# Fitting an antibody to a charged patch on a DUF2267 protein

How does an antibody grip a surface where acids, bases and nonpolar side chains lie side by side? It must cover the greasy parts while finding partners for the polar groups it takes away from water. That is the problem on this DUF2267 domain-containing protein from an unclassified Devosia.

Target: MTVPNEYRRASAEFDALLAAIAEQAGLTTRHQAYTMLQGVLLAFRRRLTLEEGIVFVQILPPMLRALFVMDWDPQAEPVAVLDRAAWRREVRELRPNHNISPPSAIEDVATVLWRSMDQSSFAECLDKLPPFAREFWAPAGSRDLSSASGSAGP

Starting Fv: VH: EVQLQQPGPVLVKPGASVRMSCKASGYTFTKYPINWVKQSHGKSLEWIGIIDPEVERIKYNQKFKGKATLTVDTSSSTAYMELNSLTSEDSAVYYCTRSSYDEDTDSEKVYWGQGTSVTVSS VL: DVVLTQTPLSLPVNIGDQASISCKSTKSLDDKYYPPYVDWYLQKPGQSPQLLIYLASKRASGVPDRFSGSGSGTDFTLKISRVEAEDLGVYYCFQSSSGYTFGSGTKLEIK

Computed backbone of the complex, before any changes:
Amino acid sequence: MTVPNEYRRASAEFDALLAAIAEQAGLTTRHQAYTMLQGVLLAFRRRLTLEEGIVFVQILPPMLRALFVMDWDPQAEPVAVLDRAAWRREVRELRPNHNISPPSAIEDVATVLWRSMDQSSFAECLDKLPPFAREFWAPAGSRDLSSASGSAGP
Amino acid sequence: EVQLQQPGPVLVKPGASVRMSCKASGYTFTKYPINWVKQSHGKSLEWIGIIDPEVERIKYNQKFKGKATLTVDTSSSTAYMELNSLTSEDSAVYYCTRSSYDEDTDSEKVYWGQGTSVTVSS
Amino acid sequence: DVVLTQTPLSLPVNIGDQASISCKSTKSLDDKYYPPYVDWYLQKPGQSPQLLIYLASKRASGVPDRFSGSGSGTDFTLKISRVEAEDLGVYYCFQSSSGYTFGSGTKLEIK
């Protein structure tokens, strides 16, 4: 009996995902794409309860499931949701001396994930999570129509 | 402009409760949590708790669990804190505060209300 | 629970002196992924606190470059290279890496 195909292909599919992220974001290496992907996943994960994280991880490919749960402290409470400006800063805060993620990092990762995953399953998953999850993972073309009120007006 | 408006001084009796407001304006209220901070006369600042209206999450400093109750009314963009079973140790200035990251200046910004002075009279 | 202890509690200085304030945590605030979430605030007499430093070492907008923050693990420092009269007041460190805690406060005052 052979190993299920999703696990046999997991490494190659993860490498292809990193290449797609690098191309989407204008990065030159898979290592840069890995750091960006990790930063985006952590910014999202920090805002979830463990139960919500388990719901989300079910729709991820095997290597992303592993990355999403890596080093998760089950005793840590979720951080405040905040806004997209805060999320973008957090993506860049990951290993800041080695991180060149662009301001578009979240939208770039979202675009690649929506393209590479079953869109119905992804949408159903986001509907089970708090409303900010849909905002976070919105593809670039469907950004929130409201202006960045309050926080954008220093 | 972002503003957090708090009521002026209040005088309350020992054993009573007090509920104070923090009315927010100049931003989308539900996007940012409100923190509450106590400053006793001549003493340092103490963090009381945070309420995130986006996900209806509340976290309290263990010292204030059972003493403080945080709520929000999103229709009026107002956060509330209620203190119960007041004693003279609850006499303090209470601040509401909100943080955000401002991309234009690449800086954290922190907005404070002017504080509500609570005096528990004996 | 994380406790932040500041030293000194009172720091008398002359205008133009260098000042240094220490903030010590009972628990390491290091994180595998993110910088320490340590802020410094100044509360001038009769005012609400104002942010000076965040992420241990970043100056908030409008804060003069004579203010600098540093540190990691359990030890954090705020330095003022040349104290001015407008710098007088009480300084607080604050951490949000593990819960939310203010330091004990340091009063900067003129000799």
């Amino acid at each position: 009996m052979t190993v299920p195909n999703e696990y046999r292909r997991a490494s190659a599919e993860f490498d292809a995902l990193l290449a797609a992220i690098a191309e989407q974001a204008g990065l030159t290496t898979r290592h840069q794409a890995y750091t960006m992907l990790q930063g985006v996943l952590l910014a999202f994960r920090r805002r979830l309860t463990l139960e919500e994280g388990i719901v989300f991880v079910q729709i991820l490919p095997p290597m992303l499931r592993a990355l999403f749960v890596m080093d998760w402290d089950p005793q840590a409470e979720p951080v405040a949701v905040l806004d997209r400006a805060a999320w973008r800063r957090e993506v860049r805060e990951l290993r800041p001396n080695h991180n060149i993620s662009p301001p578009s990092a979240i939208e770039d990762v979202a675009t690649v994930l929506w393209r590479s995953m079953d869109q119905s399953s992804f949408a159903e998953c986001l509907d089970k999570l708090p409303p900010f999850a849909r905002e976070f993972w919105a593809p670039a073309g469907s950004r929130d129509l409201s202006s960045a009120s309050g926080s954008a007006g220093p | 402009e972002v503003q957090l408006q708090q009521p002026g001084p209040v005088l309350v009796k020992p054993g009573a409760s007090v509920r104070m407001s923090c009315k927010a304006s100049g931003y989308t209220f539900t996007k940012y949590p409100i923190n509450w901070v106590k400053q006793s006369h001549g003493k340092s600042l103490e963090w009381i708790g945070i309420i995130d209206p986006e996900v209806e999450r509340i976290k309290y400093n263990q010292k204030f669990k059972g003493k403080a109750t945080l709520t929000v009314d999103t229709s009026s963009s107002t956060a509330y804190m209620e203190l119960n079973s007041l004693t003279s140790e609850d006499s303090a200035v209470y601040y509401c505060t909100r943080s955000s990251y401002d991309e234009d200046t690449d800086s954290e910004k922190v907005y404070w209300g002017q504080g509500t002075s609570v005096t528990v009279s004996s | 629970d994380v406790v932040l202890t500041q030293t000194p509690l009172s720091l008398p200085v002359n205008i133009g002196d260098q000042a240094s304030i220490s903030c010590k945590s009972t628990k390491s605030l290091d994180d595998k992924y993110y910088p320490p979430y340590v802020d410094w605030y100044l509360q001038k007499p009769g005012q609400s606190p104002q942010l000076l430093i965040y992420l241990a070492s970043k100056r908030a907008s409008g804060v003069p470059d004579r203010f600098s923050g540093s540190g990691s693990g359990t030890d954090f420092t705020l330095k003022i290279s040349r104290v001015e009269a407008e710098d007088l007041g009480v300084y607080y460190c604050f951490q949000s890496s593990s819960g939310y805690t203010f330091g004990s406060g340091t009063k900067l005052e003129i000799k």

Heavy-chain residues carry H:, light-chain residues L:, and target residues no prefix; each chain is numbered sequentially. Every structure and outcome here is computed, with nothing measured. Each mutant is compared with the template, the best design so far.

## CDR-L1 and CDR-H3

What happens with proline in place of L:Tyr33 and leucine in place of L:Tyr37?

Prediction: the mutant comes out far behind, with no reliable pose. In the template, L:Tyr33 lies against Leu42 and Leu94 and hydrogen-bonds to Asp71 and the Arg95 backbone, while L:Tyr37 bonds to Arg46 and Glu93. Both hydroxyls go, and proline also lacks a backbone NH, so lost hydrogen bonds may contribute.

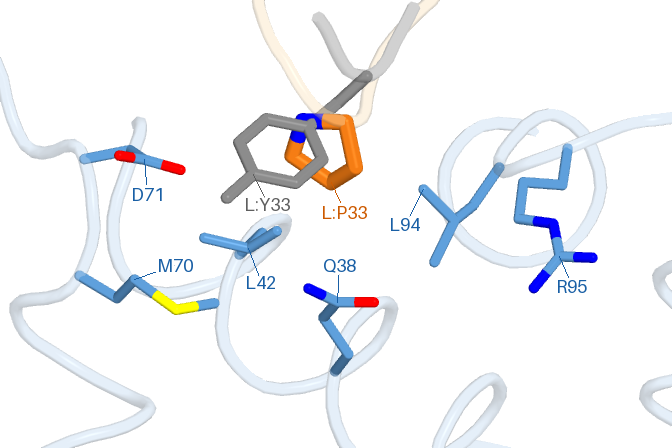
Proline in place of L:Tyr33 near Leu42, Asp71 and Leu94, with the old side chain gray, the new orange and target residues blue. Here and below, any dashes link polar atoms that lie close in one sampled model; the description keeps to bonds found in a majority of the models.

What about glutamate in place of H:Tyr101, glycine in place of H:Tyr111 and threonine in place of L:Tyr34?

Prediction: this one falls far behind, in a different pose. H:Tyr101 covers Ala85 and Arg89, L:Tyr34 covers Leu42, Arg46 and Glu93, and H:Tyr111 is peripheral. Their replacements make little or no contact, suggesting that broad rings suit these helices.

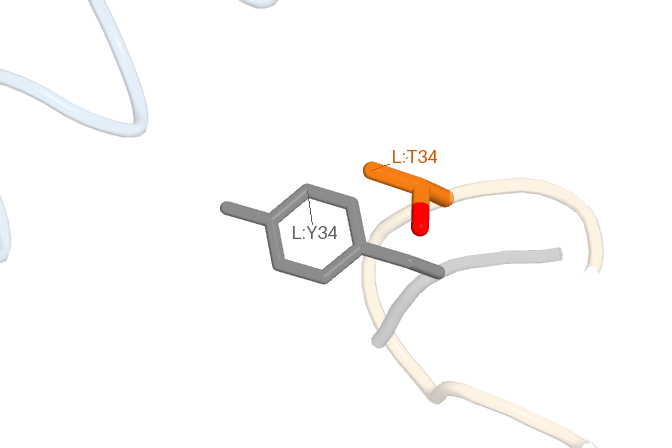
Threonine in place of L:Tyr34, the old binder laid onto the new pose, with no target residue near enough to draw.

## The heavy-chain loops and the Ala80 to Asp83 stretch

How does a mutant fare with alanine in place of H:Lys31, phenylalanine in place of H:Tyr32, and arginine in place of both H:Ser100 and H:Lys109?

Prediction: it comes out far behind and finds no dependable pose. The groups that form a salt bridge to Glu135 and a hydrogen bond to Asp83 disappear, and both arginines enter positions with little or no target contact. No single cause can be isolated.

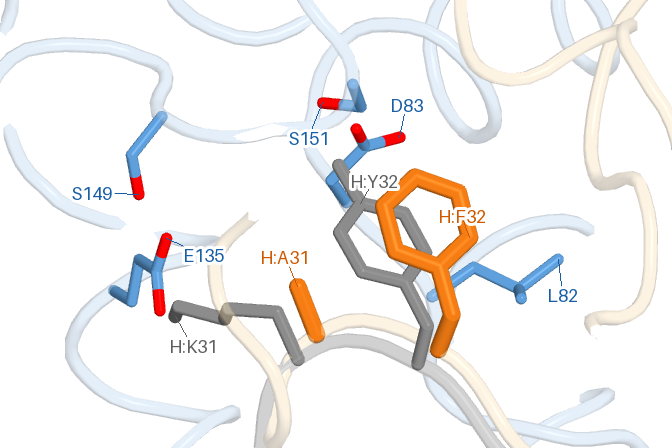
Substitutions at H:Lys31 and H:Tyr32 near Asp83 and Glu135, laid onto the template's pose.

And phenylalanine in place of H:Tyr32, this time with arginine in place of L:Tyr37?

Prediction: the pair comes out ahead and becomes the template. H:Phe32 gives up the Asp83 hydrogen bond but rests against both Asp83 and nonpolar Leu82. L:Arg37 trades its predecessor's hydrogen bonds for a position near like-charged Arg46, and L:Leu55 leaves Glu93. These contacts do not readily explain the gain.

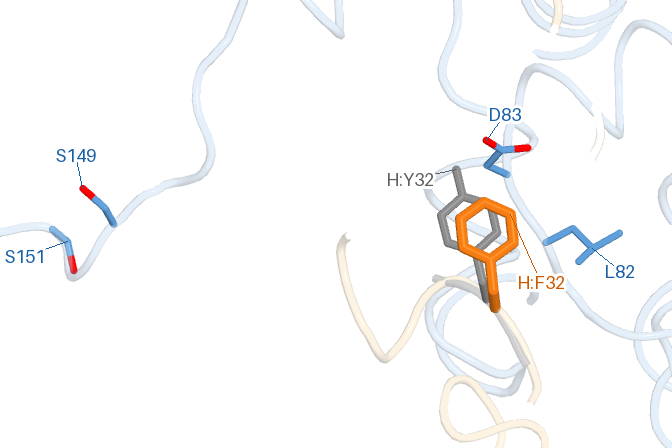
Phenylalanine in place of H:Tyr32 beside Leu82 and Asp83.

What follows from tyrosine in place of H:Asp52 and histidine in place of both H:Arg57 and L:Lys32?

Prediction: the mutant lands far behind, its placement uncertain. In the template, H:Asp52 bonds to the Val81 backbone, H:Arg57 pairs with Glu52, and L:Lys32 pairs with Asp71. Histidine, shorter and mostly neutral, is probably a poor stand-in for either salt bridge.

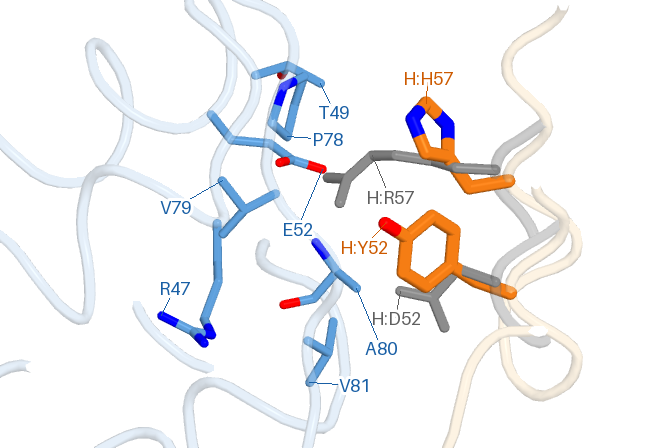
Substitutions at H:Asp52 and H:Arg57 near Glu52 and Val81, laid onto the template's pose.

Where do tyrosine in place of H:Phe32, leucine in place of H:Asp52 and aspartate in place of H:Glu103 leave the design?

Prediction: far behind, without a trustworthy pose. Leucine cannot accept the hydrogen bond from Val81, and aspartate may be too short for the bridge H:Glu103 makes to Arg88. The hydroxyl also returns beside Leu82, so responsibility is unclear.

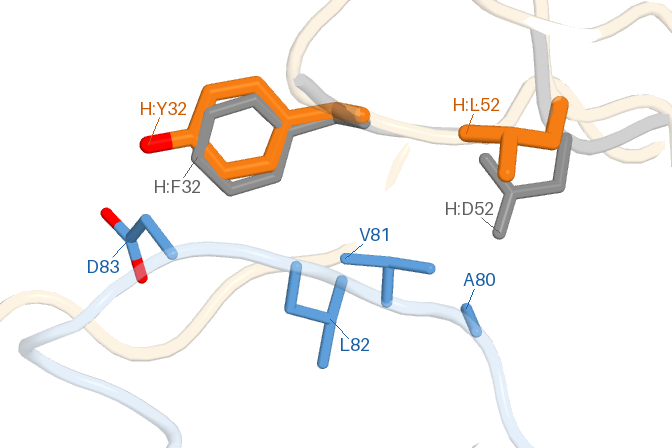
Substitutions at H:Phe32 and H:Asp52 near Val81 and Leu82, laid onto the template's pose.

What do alanine in place of H:Pro33, glutamate in place of H:Asp104 and tyrosine in place of L:Ser97 do?

Prediction: they come out ahead, and all three enter the template. Alanine only grazes Ala80 and Leu82, where proline sits snugly, and the other two make no lasting contact. L:Tyr34 gains Leu94 while H:Phe32 loses Leu82, leaving no clear explanation.

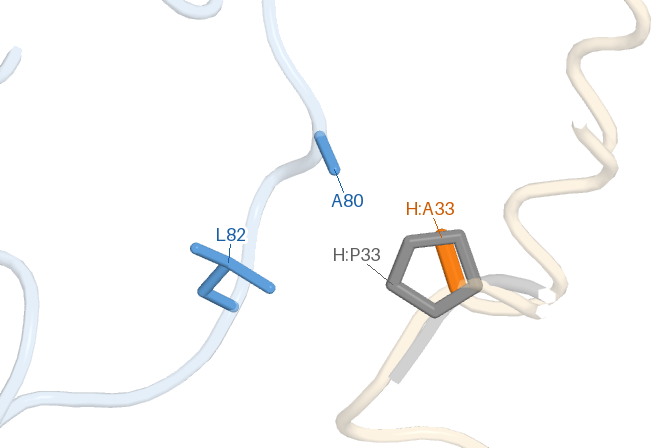
Alanine in place of H:Pro33 beside Ala80 and Leu82.

How about asparagine in place of H:Lys31, lysine in place of H:Asp52 and tyrosine in place of H:Asp106?

Prediction: the mutant comes out far behind, and its pose shifts. Salt bridges from H:Lys31 to Glu135 and from H:Asp106 to Arg92 vanish, as does the Val81 hydrogen bond. The new residues scarcely reach the target, and added packing elsewhere apparently fails to compensate.

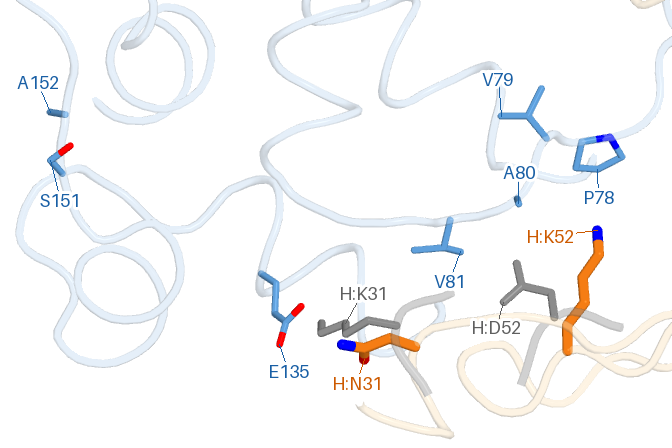
Substitutions at H:Lys31 and H:Asp52 near Val79, Val81 and Glu135.

## CDR-H2, CDR-L3 and their neighbours

What results from aspartate in place of H:Val55, glutamate in place of H:Ser99, methionine in place of H:Glu108 and tyrosine in place of L:Ser98?

Prediction: this mutant comes out ahead, in a shifted pose, and is the new template. Unlike the serine, L:Tyr98 reaches the target, lying along Asp73, Gln75 and Ala76 and hydrogen-bonding to Asp73. H:Met108 exchanges the Arg89 salt bridge for nonpolar contact with Leu82. H:Asp55 meets Pro131 instead of Val81, Pro130 and Phe132, while H:Glu99 stays marginal. The new packing may outweigh the losses, which include the bond from H:Asp52 to Val81.

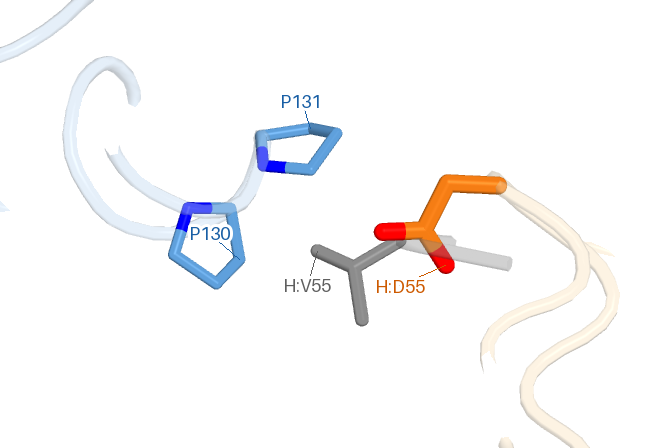
Aspartate in place of H:Val55 near Pro130 and Pro131, the old binder laid onto the new pose.

What happens with tyrosine in place of H:Phe32, valine in place of H:Asp55, and serine in place of both L:Tyr98 and L:Gly99?

Prediction: it drops far behind. H:Tyr32 regains the Asp83 hydrogen bond, H:Val55 meets Pro130 and Phe132, and L:Ser99 bonds to Glu77 through its backbone. But L:Ser98 merely brushes the loop the tyrosine covers, and H:Asp106 loses the bridge it makes to Arg89 in the template. Those losses plausibly matter more.

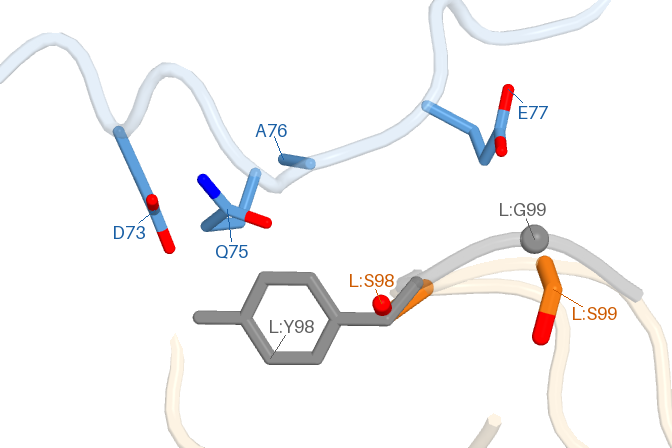
Serines in place of L:Tyr98 and L:Gly99 beside Asp73, Gln75, Ala76 and Glu77.

And glutamate in place of L:Arg37, with asparagine in place of L:Tyr97?

Prediction: the pair comes out far behind, with no convincing pose. Glutamate might seem a natural partner for Arg46, but in this template L:Arg37 touches Val79 and hydrogen-bonds to the Glu77 backbone, a donor role glutamate cannot fill. L:Tyr97 now covers Ala76 and also bonds to Glu77, backbone to backbone. Either substitution could loosen this loop.

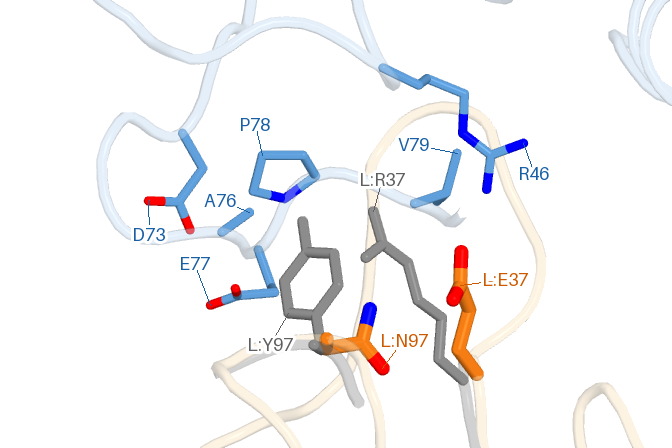
Substitutions at L:Arg37 and L:Tyr97 near Arg46, Ala76 and Glu77, laid onto the template's pose.

What comes of glycine in place of both H:Phe32 and L:Ser96, tryptophan in place of H:Ser107 and threonine in place of L:Gly99?

Prediction: the mutant comes out behind. Glycine abandons Leu82, tryptophan finds no steady partner, and both light-chain positions still only skim Glu77. Lost packing, including that of L:Tyr34 on Glu93, is a plausible cause.

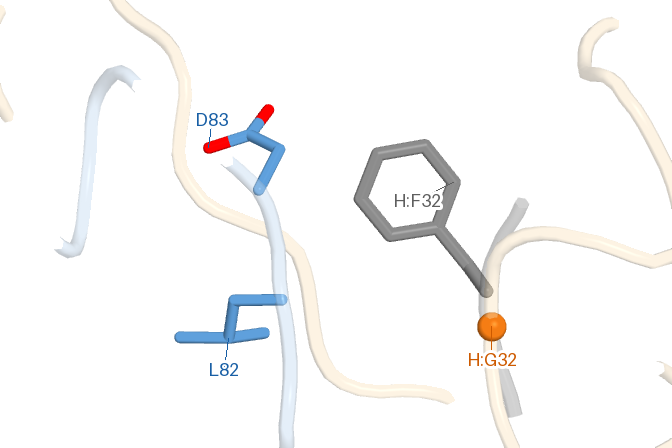
Glycine in place of H:Phe32 near Leu82 and Asp83.

How do arginine in place of L:Tyr54 and threonine in place of L:Tyr97 fare?

Prediction: they finish far behind, and the pose moves. L:Arg54, in the framework, gains a salt bridge to Glu93 but sits near like-charged Arg89. L:Thr97 loses Ala76 and Glu77, while the heavy chain lets go of Pro130 and Pro131. Both mutants that remove L:Tyr97 do poorly, though neither isolates it.

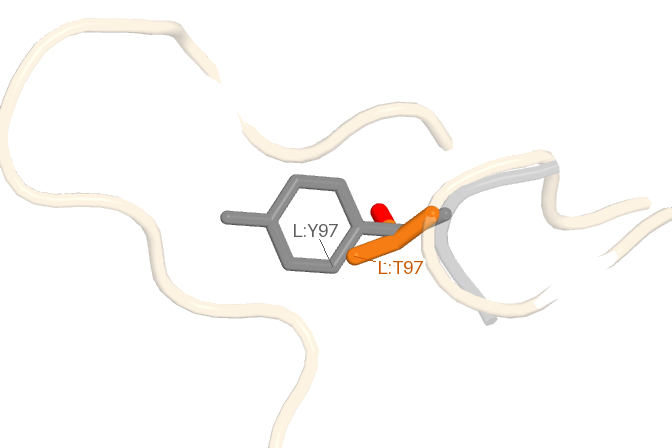
Threonine in place of L:Tyr97, the old binder laid onto the new pose, with no target residue within drawing range.

What about threonine in place of H:Asp55 and glutamate in place of H:Asp106?

Prediction: this mutant comes out behind. Threonine hardly reaches Pro131, and glutamate loses Arg89 despite keeping the charge, which suggests that length matters there. H:Arg57 swaps Pro130 for a salt bridge to Glu52.

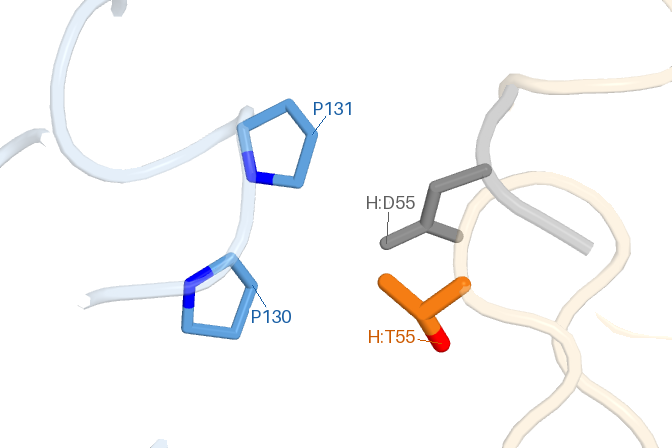
Threonine in place of H:Asp55 near Pro130 and Pro131.

## The whole interface

The best design is the template carrying H:Phe32, H:Ala33, H:Asp55, H:Glu99, H:Glu104, H:Met108, L:Arg37, L:Tyr97 and L:Tyr98. It comes out far ahead of the start in the prediction, with a confidently modelled interface.

Final Fv: VH: EVQLQQPGPVLVKPGASVRMSCKASGYTFTKFAINWVKQSHGKSLEWIGIIDPEDERIKYNQKFKGKATLTVDTSSSTAYMELNSLTSEDSAVYYCTRESYDEETDSMKVYWGQGTSVTVSS VL: DVVLTQTPLSLPVNIGDQASISCKSTKSLDDKYYPPRVDWYLQKPGQSPQLLIYLASKRASGVPDRFSGSGSGTDFTLKISRVEAEDLGVYYCFQSYYGYTFGSGTKLEIK

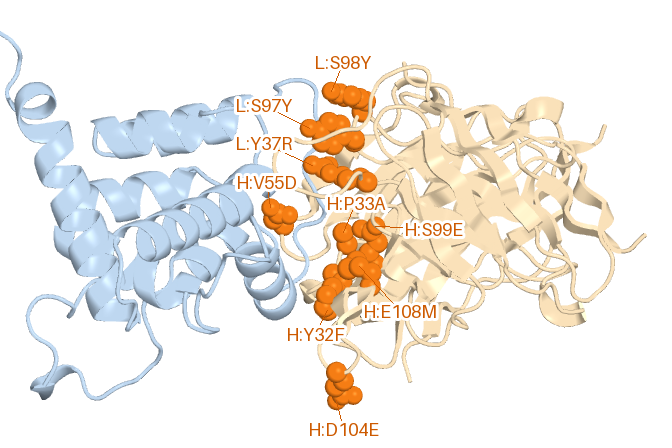
The final complex, target pale blue and binder pale orange, with side chains that differ from the start as orange spheres.

So what does this target want? Substitutions always arrive in groups, so each preference is an inference. The predictions favor tyrosines over broad, mixed surfaces: L:Tyr33 and L:Tyr34 around Leu42, H:Tyr101 on Ala85, Ala86 and Arg89, and L:Tyr97 and L:Tyr98 along Asp73 to Glu77. Beside Leu82 they favor nonpolar H:Phe32 and H:Met108, and against Pro131, H:Asp55. The favored polar partners are L:Lys32 for Asp71, short, acidic H:Asp106 for Arg89, and L:Arg37 as a donor to the Glu77 backbone.

They argue against shrinking the contacting rings, replacing H:Asp52, and choosing by charge alone: a mutant can gain a salt bridge and still fall behind.